Q: What is the starting design, and how does it sit? These are the sequences.

Target, a phage major tail protein of the TP901-1 family: MAAVTTGKIARKYMAHFLDSGSLCGGTSGYERLGKDLEEYNVELNPDTETSKNIIGESTFKHNGYEVSSEADPYYAEADSVLSQKLQEIVDNRYTDDNLKTNAVEVHMWKEATSGAYEAYQQECYVTPTSYGGDTSGYQIPFTVNYVGERTKGTYNVTTGKFTAATSSVNTSSTGK

Antibody Fv: VH: EVQLQQSGAELVRPGALVKLSCKASGFTFTDDTMHWVKQRPEQGLELIGWIDPENGSTIYDPKFQDKASITADTSSNTAYLQLSSLTSEDTAVYYCARVTDKPFEYWGQGTTLTVSS VL: DIKMTQSPSSMSASLGESVTITCKASRDILEIVSWYQQKPWKSPKTLIYYSKKLADGVPSRFSGSGSGQDYSLTISSLESDDTATYYCLQPLSLPRTFGSGTKLELK

Predicted structure:
């Protein structure tokens, strides 16, 4: 049932999906990342400052996050949608909304219903960083640059659908 | 009750084009994805692809990207599979299947396609 | 592609026996596997989903197990109605793939 109920959460249960179908103006379809990766991190890259005034007092300022992931290596497969999209981006040197899609981060230790897990959807840009590789295969490693706000919801691993959480808390703007 | 009613058997010539249908009832058509599966005689099941009727999004197995076109009509609750450039290797039974939170929970009765050379 | 290697390809067993059909995925599929029964000239019927969950109306003599890359379907106390071909499926990774099938016949 639930993948993990106690103890250490195995890395495989924190799953990453990318809407590879939407790349290059295509039709949506999520694909799981990680087949060639020993490591995949969502790097928060916090922008922080610490300063000291003329009387010796320290202050701290957090200017936000520049969130990215790196998929390296990525071994291309002729029959993979993601590989075909990455190749198209490389072939045409795209720099615009052809790179834009959505990523879904899935927490498989938090099952909402059978086959649906707590998840976060976020817009992102998929950027191939090189192409070539070595004698073990053709590679197109890429960076995922996350933009905008994360949307909490659920991801159903069977249907491949993300469903945003409906508001359960009144967010009235008329004060508190 | 959930029902997936597929169109009748087809006999077609090589090189032709055919469009198979799968009419859904007993559920909200746009809530789930509709899959198409090919089964050749004495062979196993092959996924062709699927459609999300809510937005028209499709995913194809790469083997079928140049062979198949999946569409849906939400006004009639019907999914379609179009197969082009038919050859004898396309002779098979074609199933539609509704995929919910349970994988391939409901299947149509199948449509037999025969491509005579 | 994730290859689903199903074995055996066919088998015979007697009424009342217990049989086990295996399916090996080429990669870890996180227990996201389902099992289907197909009788001749009929569409497949869901037996098990998510490795262990019994589908509605399926007898409890059917059970599933496994983790990582290795999964199995066990049919205990075989009945004549169990003569069929059985398939596994991984629906997690694109393209979604079926095993090659196991034909079960009663002696």
């Amino acid at each position: 049932m639930a993948a993990v109920t106690t103890g250490k959460i195995a890395r495989k249960y924190m799953a990453h999906f990318l809407d590879s179908g939407s790349l290059c103006g295509g039709t949506s379809g999520y694909e799981r990342l990680g087949k060639d990766l020993e490591e995949y991190n969502v790097e928060l890259n916090p922008d922080t400052e610490t300063s000291k005034n003329i009387i010796g007092e320290s202050t701290f300022k957090h200017n936000g996050y520049e969130v990215s992931s790196e998929a390296d290596p990525y071994y291309a497969e002729a029959d993979s949608v993601l590989s075909q999209k990455l190749q198209e981006i490389v072939d045409n040197r795209y720099t615009d909304d052809n790179l834009k899609t959505n990523a879904v981060e899935v927490h498989m230790w938090k099952e909402a219903t059978s086959g649906a897990y707590e998840a976060y959807q976020q817009e992102c840009y998929v950027t191939p960083t090189s192409y070539g590789g070595d004698t073990s295969g053709y590679q197109i490693p890429f960076t995922v640059n996350y933009v905008g706000e994360r949307t909490k919801g659920t991801y159903n691993v069977t249907t491949g659908k993300f469903t945003a959480a409906t508001s359960s808390v009144n967010t009235s703007s008329t004060g508190k | 009750e959930v029902q997936l009613q597929q169109s009748g058997a087809e006999l077609v010539r090589p090189g032709a084009l055919v469009k198979l249908s799968c009419k859904a009832s007993g559920f909200t058509f746009t809530d789930d994805t509709m899959h198409w599966v090919k089964q050749r005689p004495e062979q196993g099941l092959e996924l062709i692809g699927w459609i999300d009727p809510e937005n028209g999004s499709t995913i194809y197995d790469p083997k079928f990207q140049d062979k198949a076109s999946i569409t849906a009509d939400t006004s009639s609750n019907t999914a379609y599979l179009q197969l082009s450039s038919l050859t004898s290797e396309d002779t098979a039974v074609y199933y539609c299947a509704r995929v919910t939170d349970k994988p391939f929970e409901y299947w149509g009765q199948g449509t037999t396609l025969t491509v005579s050379s | 592609d994730i290859k689903m290697t199903q074995s055996p390809s066919s088998m015979s067993a007697s009424l009342g026996e217990s049989v086990t059909i295996t399916c090996k995925a080429s990669r870890d599929i996180l227990e996201i596997v389902s099992w289907y029964q197909q009788k001749p000239w009929k569409s497949p019927k869901t037996l098990i989903y998510y490795s262990k969950k019994l589908a509605d109306g399926v007898p409890s003599r059917f059970s599933g197990s496994g983790s990582g890359q290795d999964y199995s379907l066990t049919i205990s106390s075989l009945e004549s109605d169990d003569t069929a071909t059985y398939y596994c499926l991984q629906p997690l990774s694109l393209p979604r793939t079926f095993g090659s099938g196991t034909k079960l016949e009663l002696k």

A: All structures and binding outcomes here are predictions, with no experiments behind them. Numbering is sequential along each chain; antibody residues carry VH or VL, and unlabelled residues are the target's.

CDR-L1 lies against Lys12, Tyr13, Arg32 and Met108. Both CDR3 loops reach Thr158, CDR-L2 meets Ser114, and acidic CDR-H2 residues pair with Lys161.

Q: The first trial combines VH S57G and VL S93D. VH Ser57 grazes Thr27 and Ser28, and VL Ser93 grazes Arg32. Would these substitutions strengthen the grip?

A: Yes, predicted binding strengthens greatly, making this the current lead. VH Gly57 stays peripheral, while VL Asp93 forms a salt bridge with Arg32. That charge pairing plausibly helps, though neither substitution is tested alone.

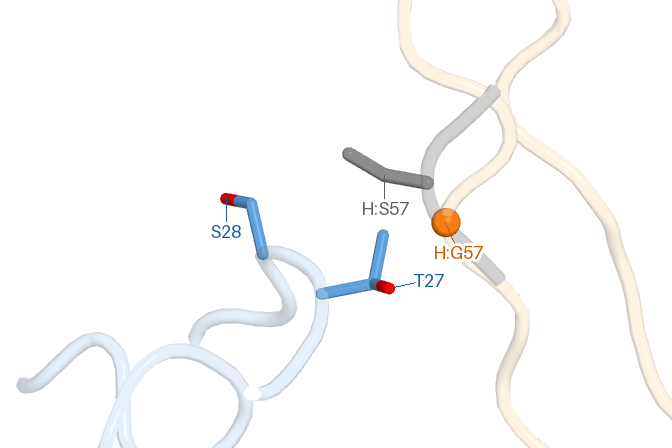
VH S57G near Thr27 and Ser28, with the old side chain gray, the new one orange and target residues blue. Here and below, any dashes link polar atoms that lie close in one sampled model; some don't hold up in repeat predictions, and the text doesn't count them.

Q: Next come VH D31Y and VL I32K. VH Asp31 hydrogen-bonds to Lys161 through its backbone, and VL Ile32 rests against Met108 and Val157. What happens to binding?

A: Predicted binding decreases. VH Tyr31 keeps the backbone bond. VL Lys32 still touches Val157 but trades Met108 for a hydrogen bond to Tyr117. A charged side chain may suit this hydrophobic spot less well.

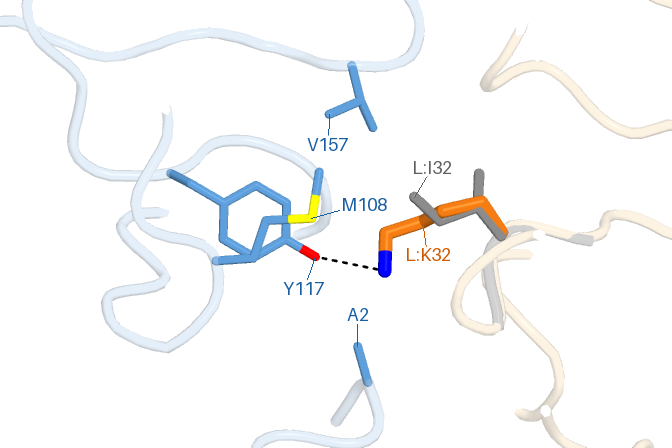
VL I32K with Met108, Tyr117 and Val157.

Q: VH D31P and VL E31P replace that same aspartate and a glutamate hydrogen-bonded to Tyr13. Is this variant predicted to be the better binder?

A: No, predicted far worse. VH Pro31 touches Lys161 without the hydrogen bond, and VL Pro31 leaves Tyr13 for Met1. The lost bonds, or proline's constraints on the loops, could be responsible.

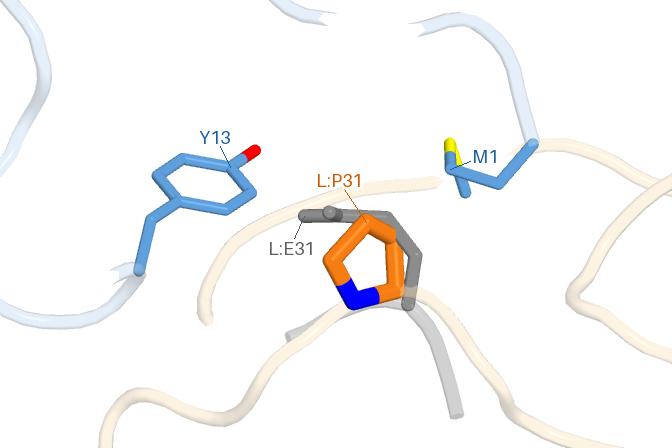
VL E31P with Met1 and Tyr13.

Q: VL Ile32 contacts Met108 and Val157, and VL Asp93 pairs with Arg32. Would VL I32P with VL D93S strengthen the grip?

A: No, the predicted grip weakens sharply, and no reliable pose emerges. Serine cannot make the salt bridge, and proline may distort CDR-L1.

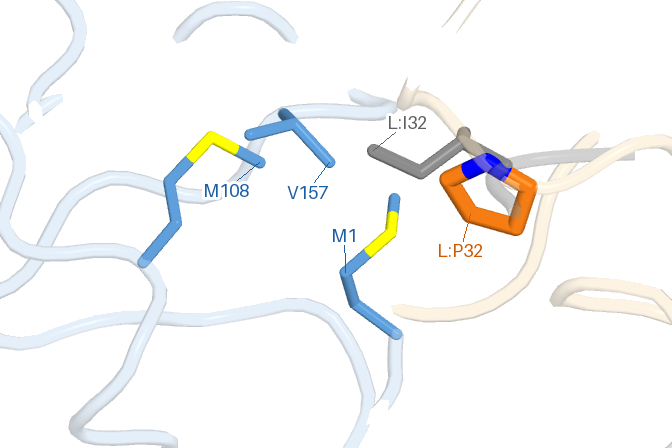
VL I32P with Met1, Met108 and Val157.

Q: VH Asn55 brushes Ser28, and VH Asp101 brushes Ser114, Gly115 and Asn156. What happens with VH N55S and VH D101S?

A: Predicted binding stays put, so the current lead remains. VH Ser55 makes no consistent contact, and VH Ser101 only skims the target. Neither original side chain seems to contribute much in this pose.

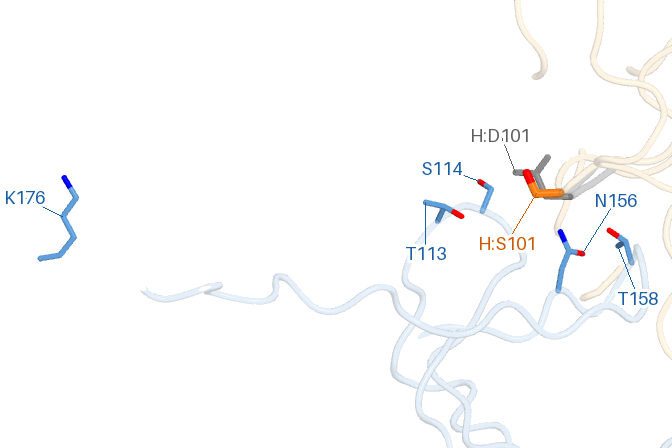
VH D101S near Ser114, Asn156 and Thr158.

Q: VH T33S and VL D93A shorten the residues meeting Thr159 and Arg32, respectively. Is this variant predicted to bind better?

A: No, predicted worse. Neither new residue holds a steady contact, and some VH contacts with Lys161 and Gly29 fade. Giving up a methyl group and a salt bridge with little in return probably explains it.

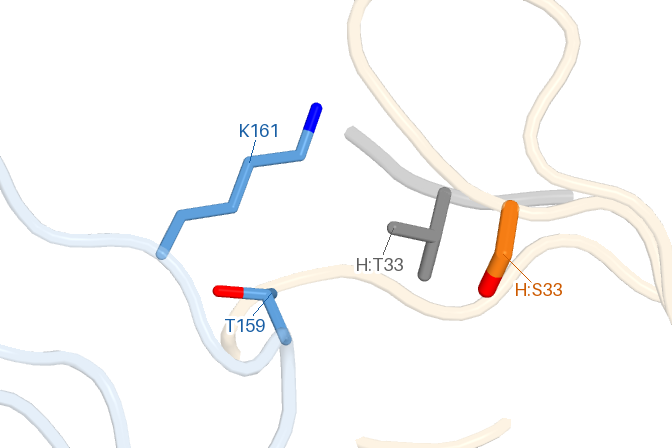
VH T33S near Thr159 and Lys161.

Q: VH Gly57 lightly touches Thr27 and Ser28, while VL Leu30 nestles against Lys12, Tyr13 and Met108. Would VH G57L with VL L30R strengthen the grip?

A: No, predicted binding is much weaker, with no dependable placement. Arginine would bring positive charge beside Lys12, a possible repulsion, although the bulkier VH Leu57 could also matter.

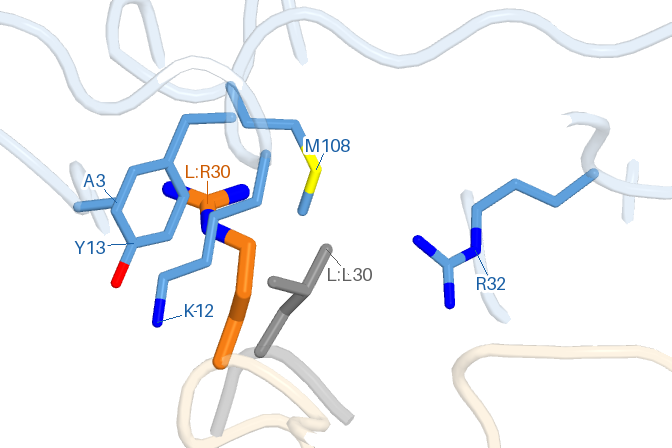
VL L30R laid onto the earlier design's pose, with Lys12, Tyr13, Arg32 and Met108.

Q: VL Pro91 lies against Thr158, and VL Asp93 pairs with Arg32. What happens with VL P91D and VL D93S?

A: Predicted binding decreases steeply, and the pose is uncertain. Besides removing the salt bridge, the pair replaces a compact ring that may shape CDR-L3.

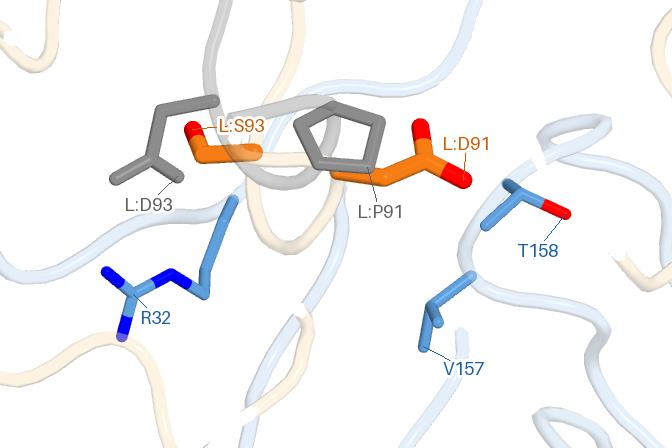
VL P91D and VL D93S laid onto the earlier design's pose, with Arg32, Val157 and Thr158.

Q: VH Gly56 just reaches Thr27, and VL Leu30 sits among Lys12, Tyr13 and Met108. Is VH G56P with VL L30F predicted to be better?

A: No, predicted far worse, without a trustworthy pose. Phenylalanine is hydrophobic but may not fit where leucine does, and proline may strain the CDR-H2 turn.

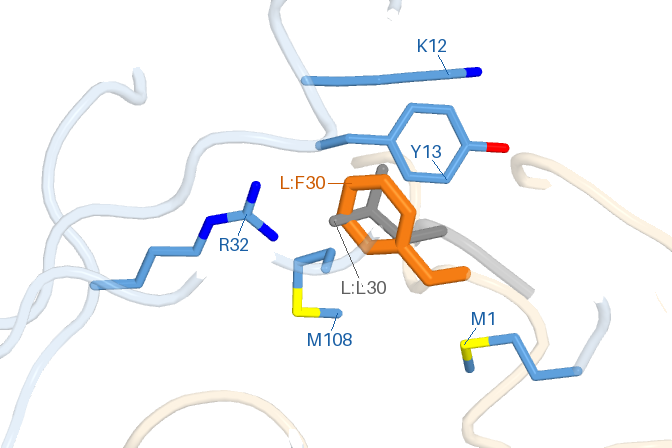
VL L30F with Lys12, Tyr13, Arg32 and Met108.

Q: VH Thr33 touches Thr159, while VL Arg96 touches Thr158 and hydrogen-bonds to its backbone. Would VH T33E with VL R96Y strengthen the grip?

A: No, the predicted grip is far weaker, and the complex cannot be modelled reliably. Tyrosine may fail to reproduce arginine's backbone bond, and glutamate may fit poorly beside this threonine-rich loop.

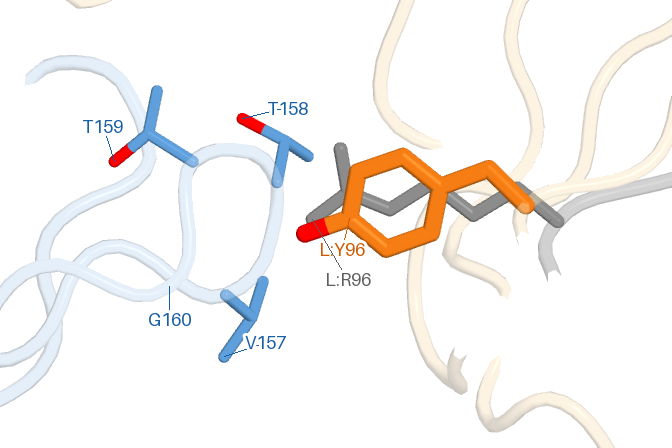
VL R96Y with Val157, Thr158, Thr159 and Gly160.

Q: VL Arg27 touches Lys35 and lies near the like-charged Arg32, the partner of VL Asp93. What happens with VL R27W and VL D93G?

A: Predicted binding increases, and this becomes the current lead, retaining VH S57G. VL Trp27 spreads across Arg32, Leu33, Gly34 and Lys35, while VL Gly93 only grazes Glu31. The pose shifts: VH gains contacts with Thr27, Val81 and Gln84 and loses backbone bonds to Lys161.

Broad aromatic packing and relief of charge repulsion may outweigh the lost salt bridge. Glycine's flexibility could also help, so tryptophan cannot take sole credit.

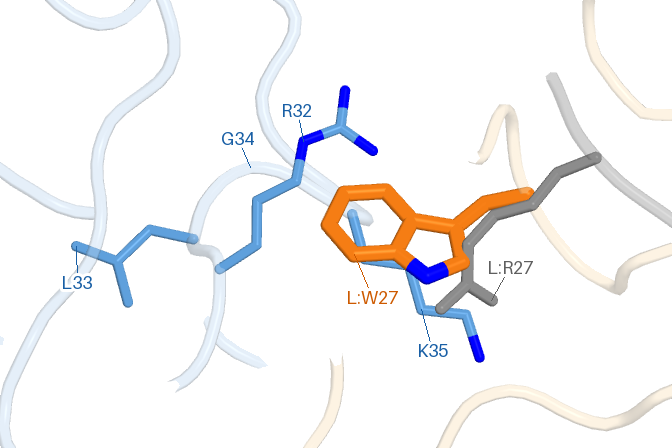
VL R27W with Arg32, Leu33, Gly34 and Lys35.

Q: VH Lys102 now skims Thr158. VL Leu92 contacts Phe17 and Arg32, sharing a backbone hydrogen bond with the latter. Is VH K102Y with VL L92Y predicted to be better?

A: No, predicted far worse, with no convincing pose. Tyrosine at VL position 92 may crowd the space by Phe17, though either substitution could be responsible.

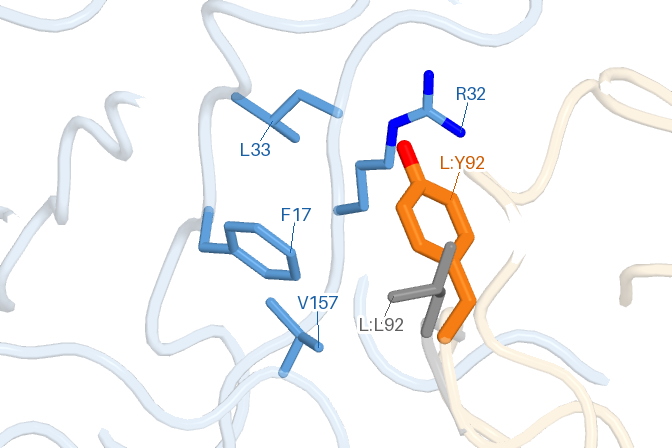
VL L92Y laid onto the earlier design's pose, with Phe17, Arg32, Leu33 and Val157.

Q: VH Asp101 makes a backbone hydrogen bond to Thr158, which VL Pro91 also touches. Would VH D101Y with VL P91Y strengthen the grip?

A: No, predicted binding weakens greatly. Both Thr158 contacts survive, VH Tyr101 adds Ser114, and VH regains a salt bridge to Lys161, while contacts with Thr27, Asp79 and Gln84 are lost. The contacts give no clear explanation, though the larger rings may tilt the Fv.

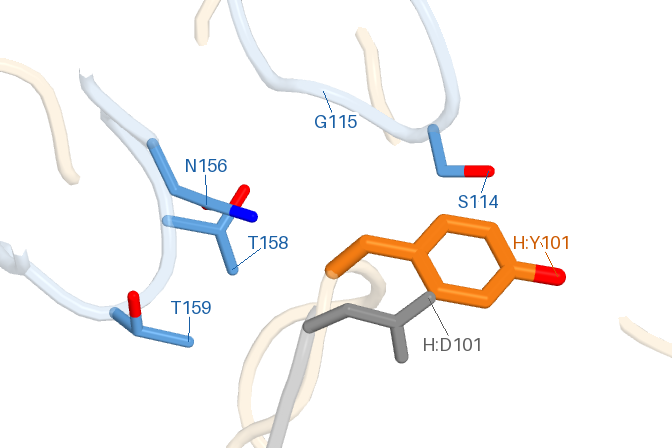
VH D101Y with Ser114, Gly115, Asn156 and Thr158.

Q: VL Ile29 brushes Arg32, and VL Leu30 fits against Lys12, Tyr13, Arg32 and Met108. What happens with VL I29Y and VL L30D?

A: Predicted binding decreases sharply. VL Tyr29 finds no stable contact. VL Asp30 forms a salt bridge with Lys12 but loses Arg32 and Met108, and neighbouring hydrogen bonds to Tyr13 and Arg32 disappear. The charge pair seems a poor exchange for leucine's packing, though tyrosine may also disturb the loop.

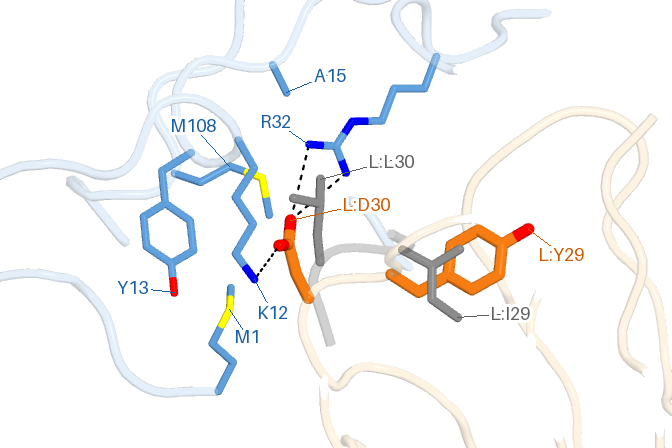
VL L30D and VL I29Y with Lys12, Tyr13, Arg32 and Met108.

Q: VH Asp32 has no regular target contact, and VL Leu30 occupies that same patch. Is VH D32E with VL L30R predicted to be better?

A: No, predicted far worse, with the placement unresolved. Arginine here has now fared badly alongside two different substitutions, which suggests a poor match to Lys12 and Arg32.

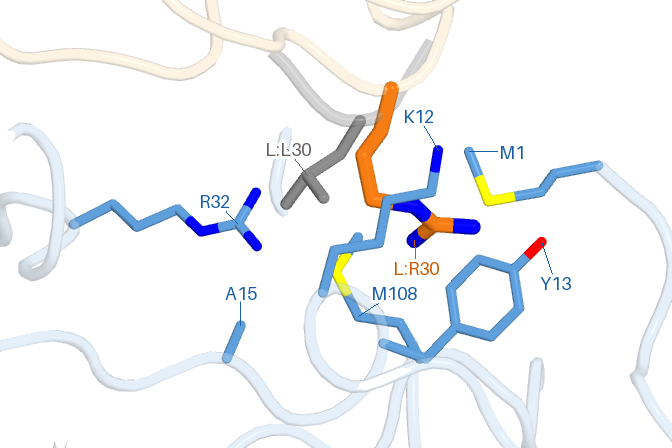
VL L30R with Lys12, Tyr13, Arg32 and Met108.

Q: Which design comes out best overall?

A: The one carrying VH S57G, VL R27W and VL S93G, the last reached by way of aspartate. It is predicted to bind far better than the start, with moderate confidence in the modelled interface.

Final design: VH: EVQLQQSGAELVRPGALVKLSCKASGFTFTDDTMHWVKQRPEQGLELIGWIDPENGGTIYDPKFQDKASITADTSSNTAYLQLSSLTSEDTAVYYCARVTDKPFEYWGQGTTLTVSS VL: DIKMTQSPSSMSASLGESVTITCKASWDILEIVSWYQQKPWKSPKTLIYYSKKLADGVPSRFSGSGSGQDYSLTISSLESDDTATYYCLQPLGLPRTFGSGTKLELK

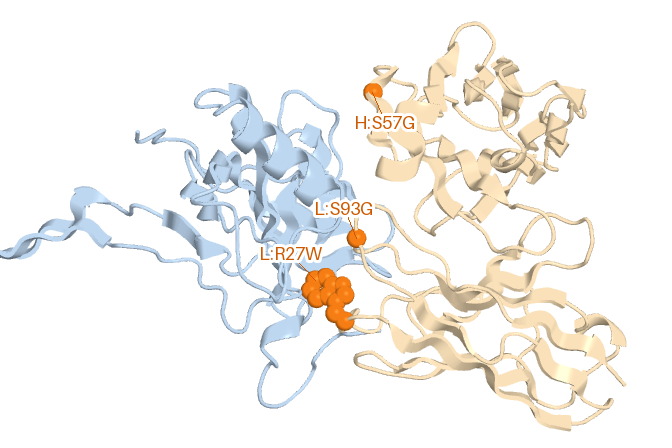
The final complex, with the target pale blue, the binder pale orange and side chains that differ from the start as orange spheres.

Q: What does this target want from a binder?

A: The predictions favor an interface carried largely by VL: an aromatic face at position 27 across Arg32 to Lys35, leucine at 30 against Tyr13 and Met108, and aliphatic side chains at 32 and 92 by Val157 and Phe17. Acidic VL Asp28 and VL Glu31 complement Lys12. VL Pro91 and VL Arg96 hold the loop around Thr158 with VH CDR3, while VH Pro62 and VL Leu94 meet Val81. At VL position 93, aspartate appears useful alongside VL Arg27, but glycine serves alongside VL Trp27.

The predictions argue against charge or extra bulk at VL positions 30 and 91, lysine at VL 32, tyrosine at VL 92 or 96, and new prolines in CDR-L1. Because every trial pairs substitutions, these preferences for single positions remain inferences.